# Swaps in a minibinder against a Pseudomonadota oxidoreductase

The starting design was a 69-residue, three-helix minibinder that lay against a Pseudomonadota oxidoreductase, mainly through its second and third helices and its tail.

Target: MPLLKSGSLVDDPWISLADGEPLPAQGAIIVSLKRWRDERADLIARTNGLGVCLAAADPAAAVAADLPLLALIALEFPTFRDGRAYSTARLLRERFGFKGELRAVGNVLRDQLLFMHRCGFDAFEVKDAAAVDEWKQAMSEISVFYQTAADSRATAIQLRQQRRSQS

Starting binder: SKEEELKEKLYNLLVKEVEKGADFWELFDAFQYYQGILEKEFPGMDEEKFYIILGRVLNKVANKYYPNQ

Binder Phe24, Phe28 and Leu58 gathered around target Phe115. On one flank, binder Tyr51 met target Phe80 and Arg81; on the other, the tail reached target Arg118 and Tyr146. All structures and outcomes here were computed, and none was verified by experiment. Each mutant was made from the template, meaning the best design so far.

## p.Lys64Glu

Binder Lys64, in helix 3, rested against target Phe145. With p.Lys64Glu in place, predicted binding was about the same as for the template, which was kept. Glutamate only grazed Phe145, and binder Pro67 left target Ala149, suggesting that neither contact was essential here.

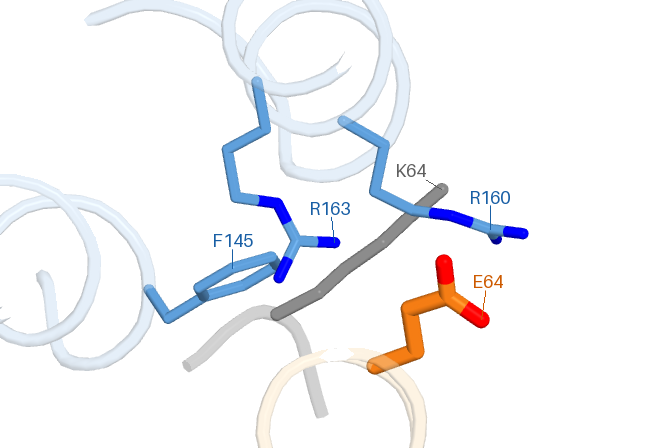
The p.Lys64Glu swap near target Phe145, with the old side chain gray, the new one orange and target residues blue. These views use one predicted model apiece and draw its polar contacts as dashes; the text follows the consensus of the predictions, so the two can differ.

## p.Tyr51Asp

Binder Tyr51, in helix 3, lay against target Phe80 and Arg81, its backbone hydrogen-bonded to Gln112. With p.Tyr51Asp, the modelled hold was essentially unchanged, and the template stayed. Aspartate still touched Phe80 and formed a salt bridge with Arg81, perhaps offsetting the lost ring and hydrogen bond.

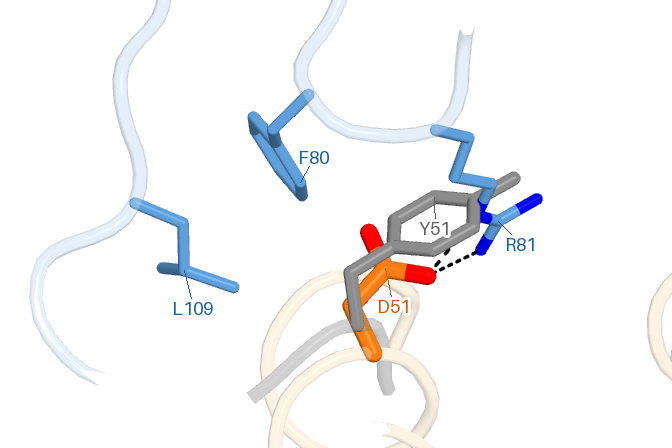
The p.Tyr51Asp swap beside target Phe80, Arg81 and Leu109.

## p.Pro67Ile

Pro67, in the binder's tail, touched target Tyr146 and Ala149. The computed verdict on p.Pro67Ile was a loss, and the swap was dropped. No reliable placement emerged; possibly the tail needed proline's backbone constraint.

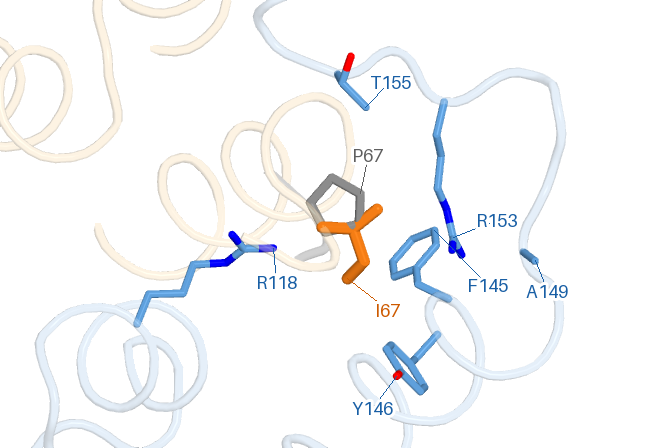
The p.Pro67Ile swap near target Tyr146 and Ala149.

## p.Gln35Glu + p.Tyr65Trp

Binder Gln35, in helix 2, touched target Arg81 and hydrogen-bonded to its backbone. Binder Tyr65, ending helix 3, met target Leu159 and shared a backbone hydrogen bond with Ala156. For this mutant, the interface was predicted to bind far better, and it became the template.

Glu35 had no stable partner, while the Trp65 backbone bonded to target Arg153. Elsewhere, binder Phe28, Gln32 and Glu47 gained contacts with target Cys119, Gly83 and Phe80, respectively, as some others disappeared. The binder may have settled differently overall; neither swap could be credited alone.

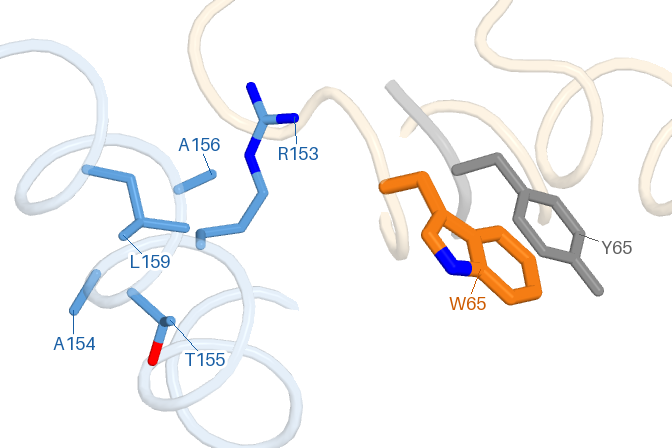
The p.Tyr65Trp swap near target Arg153, Ala156 and Leu159.

## p.Lys64Glu + p.Trp65Tyr

Binder Lys64 touched target Phe145, and the neighbouring Trp65 backbone bonded to target Arg153. If this pair was introduced, binding was expected to weaken sharply, so it was rejected. Glu64 retained Phe145, Tyr65 met target Thr155 and Ala156, and binder Asn59 gained a hydrogen bond to target Arg118. Losing tryptophan was a plausible cause, though the previously neutral charge reversal might have mattered in this template.

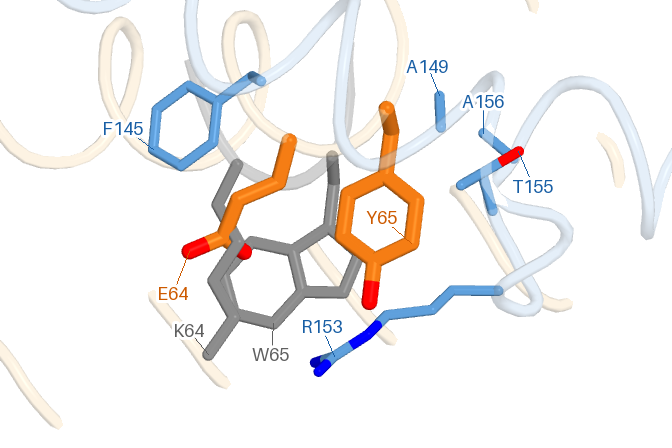
The p.Lys64Glu + p.Trp65Tyr swaps near target Phe145, Arg153 and Thr155.

## p.Phe28Ile

Binder Phe28, in helix 2, nestled against target Tyr86, Phe115 and Cys119. In the model, p.Phe28Ile looked like a far worse binder than the template and was discarded. Its placement was uncertain, but a shorter side chain branching near the backbone probably fitted this aromatic patch poorly.

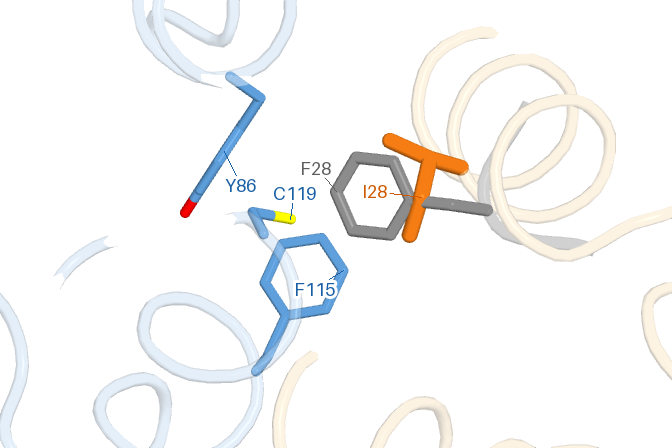
The p.Phe28Ile swap beside target Tyr86, Phe115 and Cys119.

## p.Gly44Asp + p.Lys64Glu

Gly44, in a binder loop, had no lasting target contact; Lys64 touched target Phe145. With both swaps in place, predicted binding was far weaker than for the template, which stayed. No dependable structure explained this. Losing glycine's flexibility could have strained the loop, or Glu64 could have suited this template poorly.

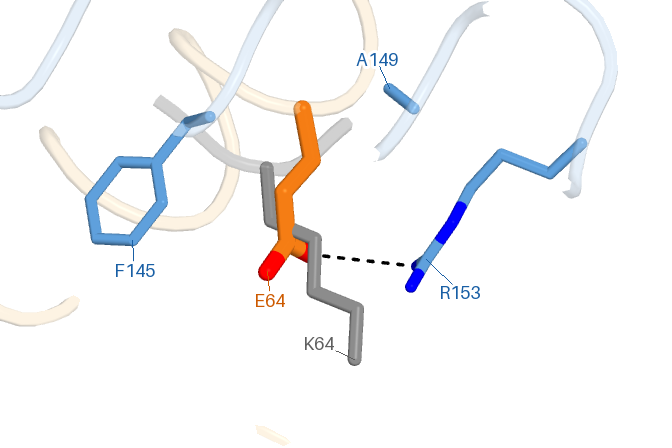
The p.Lys64Glu swap near target Phe145, Ala149 and Arg153.

## p.Pro67Ala

Binder Pro67 now leaned on target Tyr146. With p.Pro67Ala, the predicted hold loosened greatly, and proline was kept. The mutant could not be placed with confidence. Both a small and a bulky replacement had now lost ground, hinting that proline's ring mattered more than size.

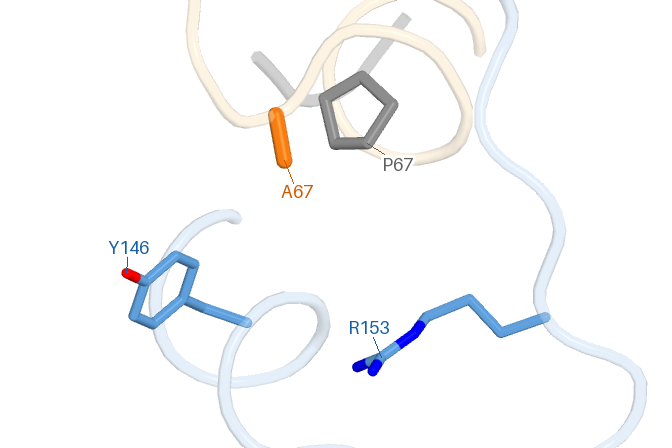
The p.Pro67Ala swap near target Tyr146 and Arg153.

## p.Gly55Ile

Binder Gly55, in helix 3, only brushed target Asp111 and Phe115. The computed verdict on p.Gly55Ile was a large gain, making this the template. Isoleucine pressed against both residues, binder Phe24 regained target Phe115, and binder Glu35 formed a salt bridge with target Arg81, although a few other contacts lapsed. The added side chain probably filled a gap and may also have steadied the helix.

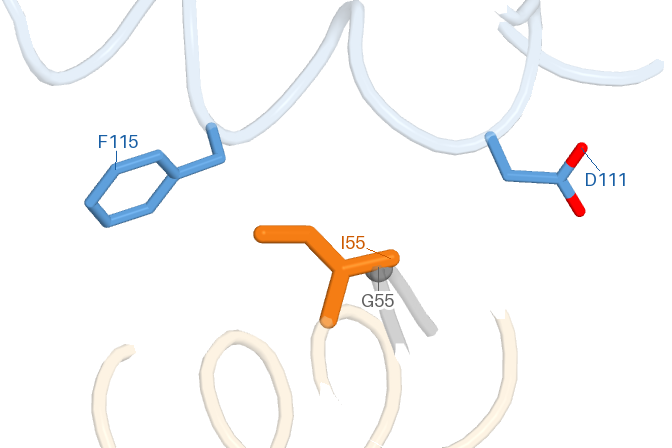
The p.Gly55Ile swap beside target Asp111 and Phe115.

## p.Glu47Tyr

Binder Glu47, in helix 3, touched target Phe80 and formed a salt bridge with Arg81. For p.Glu47Tyr, the modelled interface bound no differently, and the template stood. Tyrosine kept both neighbours and hydrogen-bonded to Arg81, suggesting that the charge was dispensable.

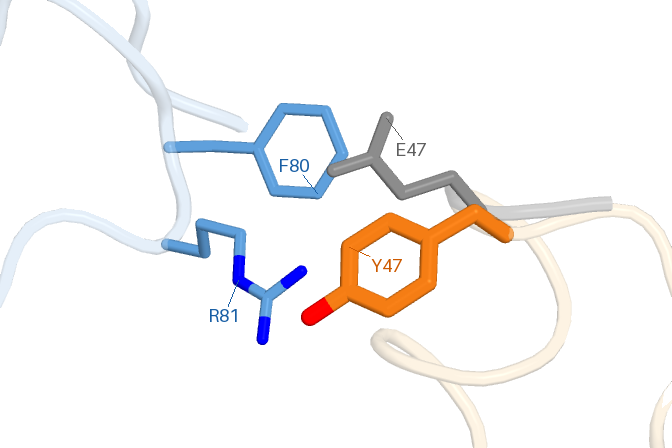
The p.Glu47Tyr swap beside target Phe80 and Arg81.

## p.Lys20Glu + p.Glu26Gln

The backbone of binder Lys20, in helix 1, hydrogen-bonded to target Arg163; Glu26, in binder helix 2, had no regular partner. If both swaps were introduced, binding was expected to stay about the same, and neither was adopted. Neither new residue held a target contact, so the Arg163 bond seemed to contribute little.

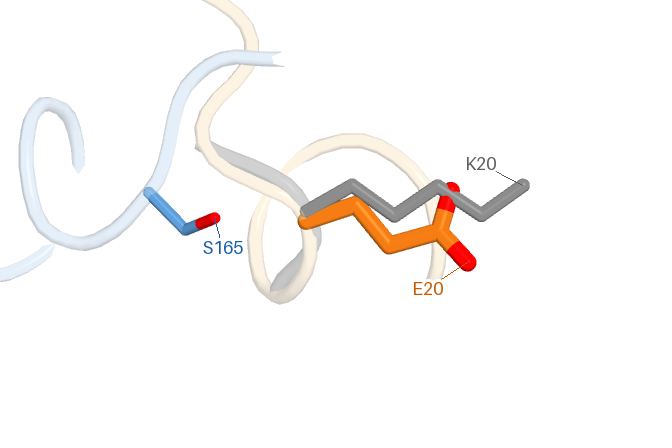
The p.Lys20Glu swap near target Ser165, with the old binder overlaid on the new pose.

## p.Glu35Pro + p.Glu39Leu

Both glutamates, in binder helix 2, formed salt bridges with target Arg81. In the model, this mutant looked like a far worse binder than the template and was rejected. Neither replacement engaged the target steadily, and binder Phe24, Tyr51 and Ile55 lost some packing. Lost charge pairing, a helix distorted by proline, or both could have been responsible.

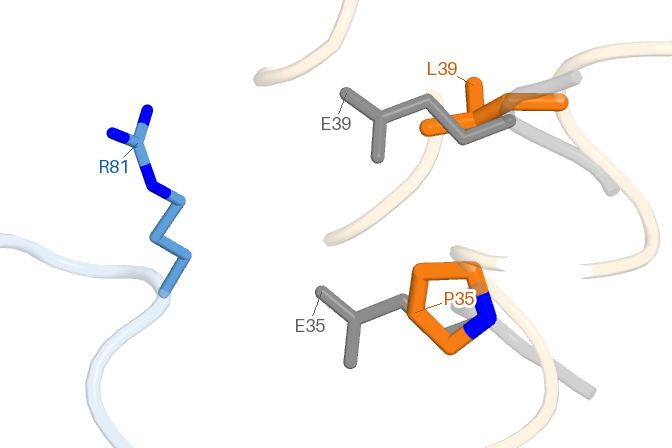
The p.Glu35Pro + p.Glu39Leu swaps near target Arg81.

## p.Asn68Val

Asn68, in the binder's tail, lightly touched target Tyr146. With p.Asn68Val in place, predicted binding was weaker than for the template, so asparagine stayed. Valine lay against target Arg118, which lost its hydrogen bond to binder Asn59. A nonpolar neighbour may have disturbed the arginine's polar contacts.

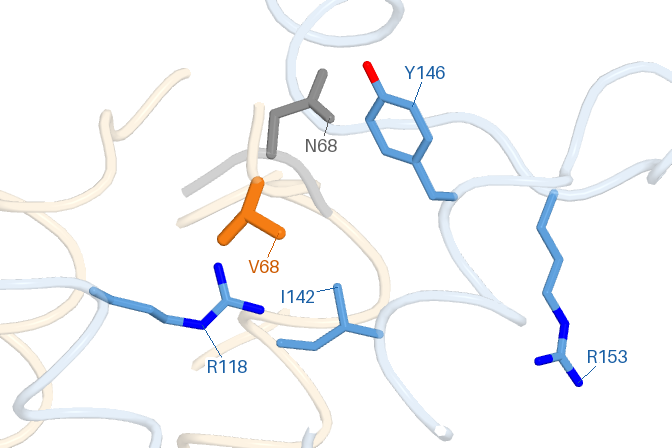
The p.Asn68Val swap near target Arg118 and Tyr146.

## p.Tyr51Met

Binder Tyr51 sat against target Phe80, Arg81 and Gln112. With p.Tyr51Met, the computed hold was effectively unchanged, and the template remained. Methionine kept Phe80 and Arg81 and exchanged Gln112 for target Leu109, its flexible chain apparently standing in for the ring.

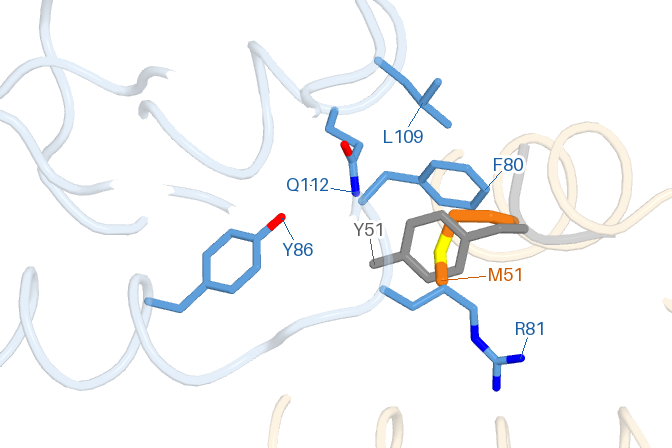
The p.Tyr51Met swap among target Phe80, Arg81, Leu109 and Gln112.

## p.Glu47Met

Binder Glu47 touched target Phe80 and paired with Arg81. The predicted verdict on p.Glu47Met was neutral, and the swap was not retained. Methionine touched only Arg81, while binder Trp65 and Tyr66 gained contacts with target Ala156. This salt bridge again seemed optional.

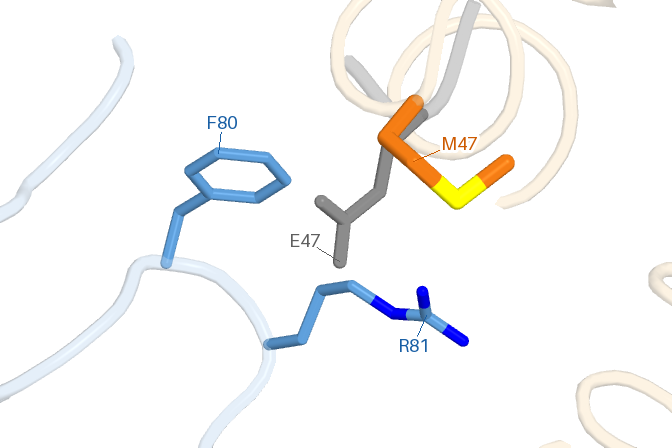
The p.Glu47Met swap beside target Phe80 and Arg81.

## p.Lys20Met + p.Pro67Leu

Binder Lys20 and Pro67 made backbone hydrogen bonds to target Arg163 and Tyr146, respectively, with proline also resting on Tyr146. For this mutant, the interface was predicted to bind worse, and the template stayed. Met20 kept its bond. Leu67 touched target Phe145 and Tyr146 without the hydrogen bond, and binder Asn59 lost its bond to target Arg118. Earlier swaps made proline's removal the likelier cause, though this pair did not isolate it.

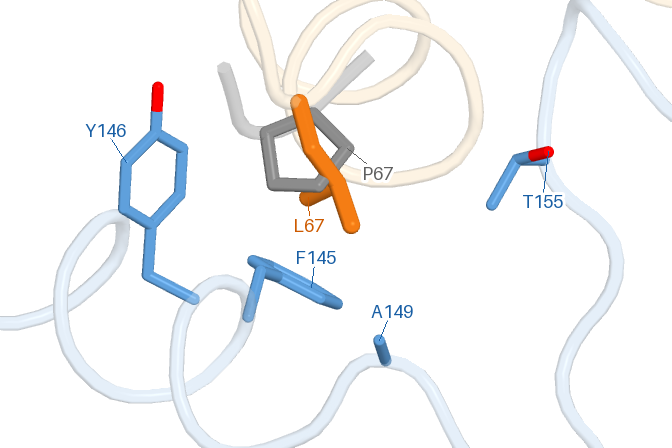
The p.Pro67Leu swap near target Phe145 and Tyr146.

## p.Phe28Leu + p.Tyr51Phe

Binder Phe28 met target Tyr86 and Phe115; binder Tyr51 met target Phe80, Arg81 and Gln112. If both swaps were introduced, binding was expected to stay about level, so the template was kept. Both replacements preserved those contacts. Leucine branches farther from the backbone than isoleucine, so position 28 appeared to depend more on shape than on aromaticity, although the template had changed between those tests.

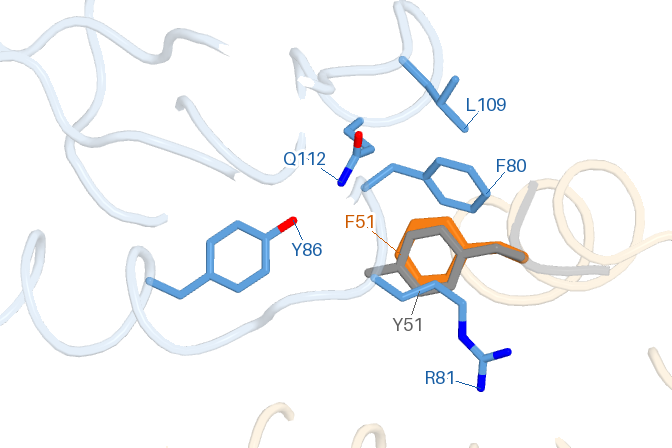
The p.Tyr51Phe swap among target Phe80, Arg81 and Gln112.

## The final template and the target's preferences

The best design carried p.Gln35Glu + p.Gly55Ile + p.Tyr65Trp. It was predicted to bind far better than the start, with a confidently modelled interface.

Final binder: SKEEELKEKLYNLLVKEVEKGADFWELFDAFQYYEGILEKEFPGMDEEKFYIILIRVLNKVANKWYPNQ

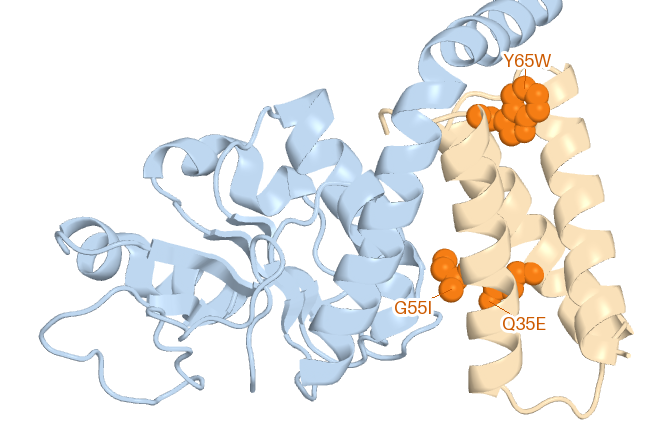
The final complex, with the target pale blue, the binder pale orange and side chains differing from the start as orange spheres.

The predictions favored hydrophobic cover over target Phe115 from binder Phe24, Phe28, Ile55 and Leu58, with leucine apparently tolerated at 28. Around it, binder Glu35 and Glu39 paired with target Arg81, while binder Asn59, Asn63 and the tail backbone hydrogen-bonded to target Arg118. Proline was preferred at binder position 67, and Trp65 was favored together with Glu35. Binder Trp25 bonded to target Glu94, and binder Arg56 paired with target Asp111 and Glu134, but neither was varied.

Binder positions 47 and 51 accepted varied chemistry without predicted gain. The predictions favored avoiding glycine at 55, isoleucine at 28, valine at 68, replacement of Pro67, and proline at 35 combined with leucine at 39. They also disfavored Glu64 paired with either Asp44 or a return to Tyr65.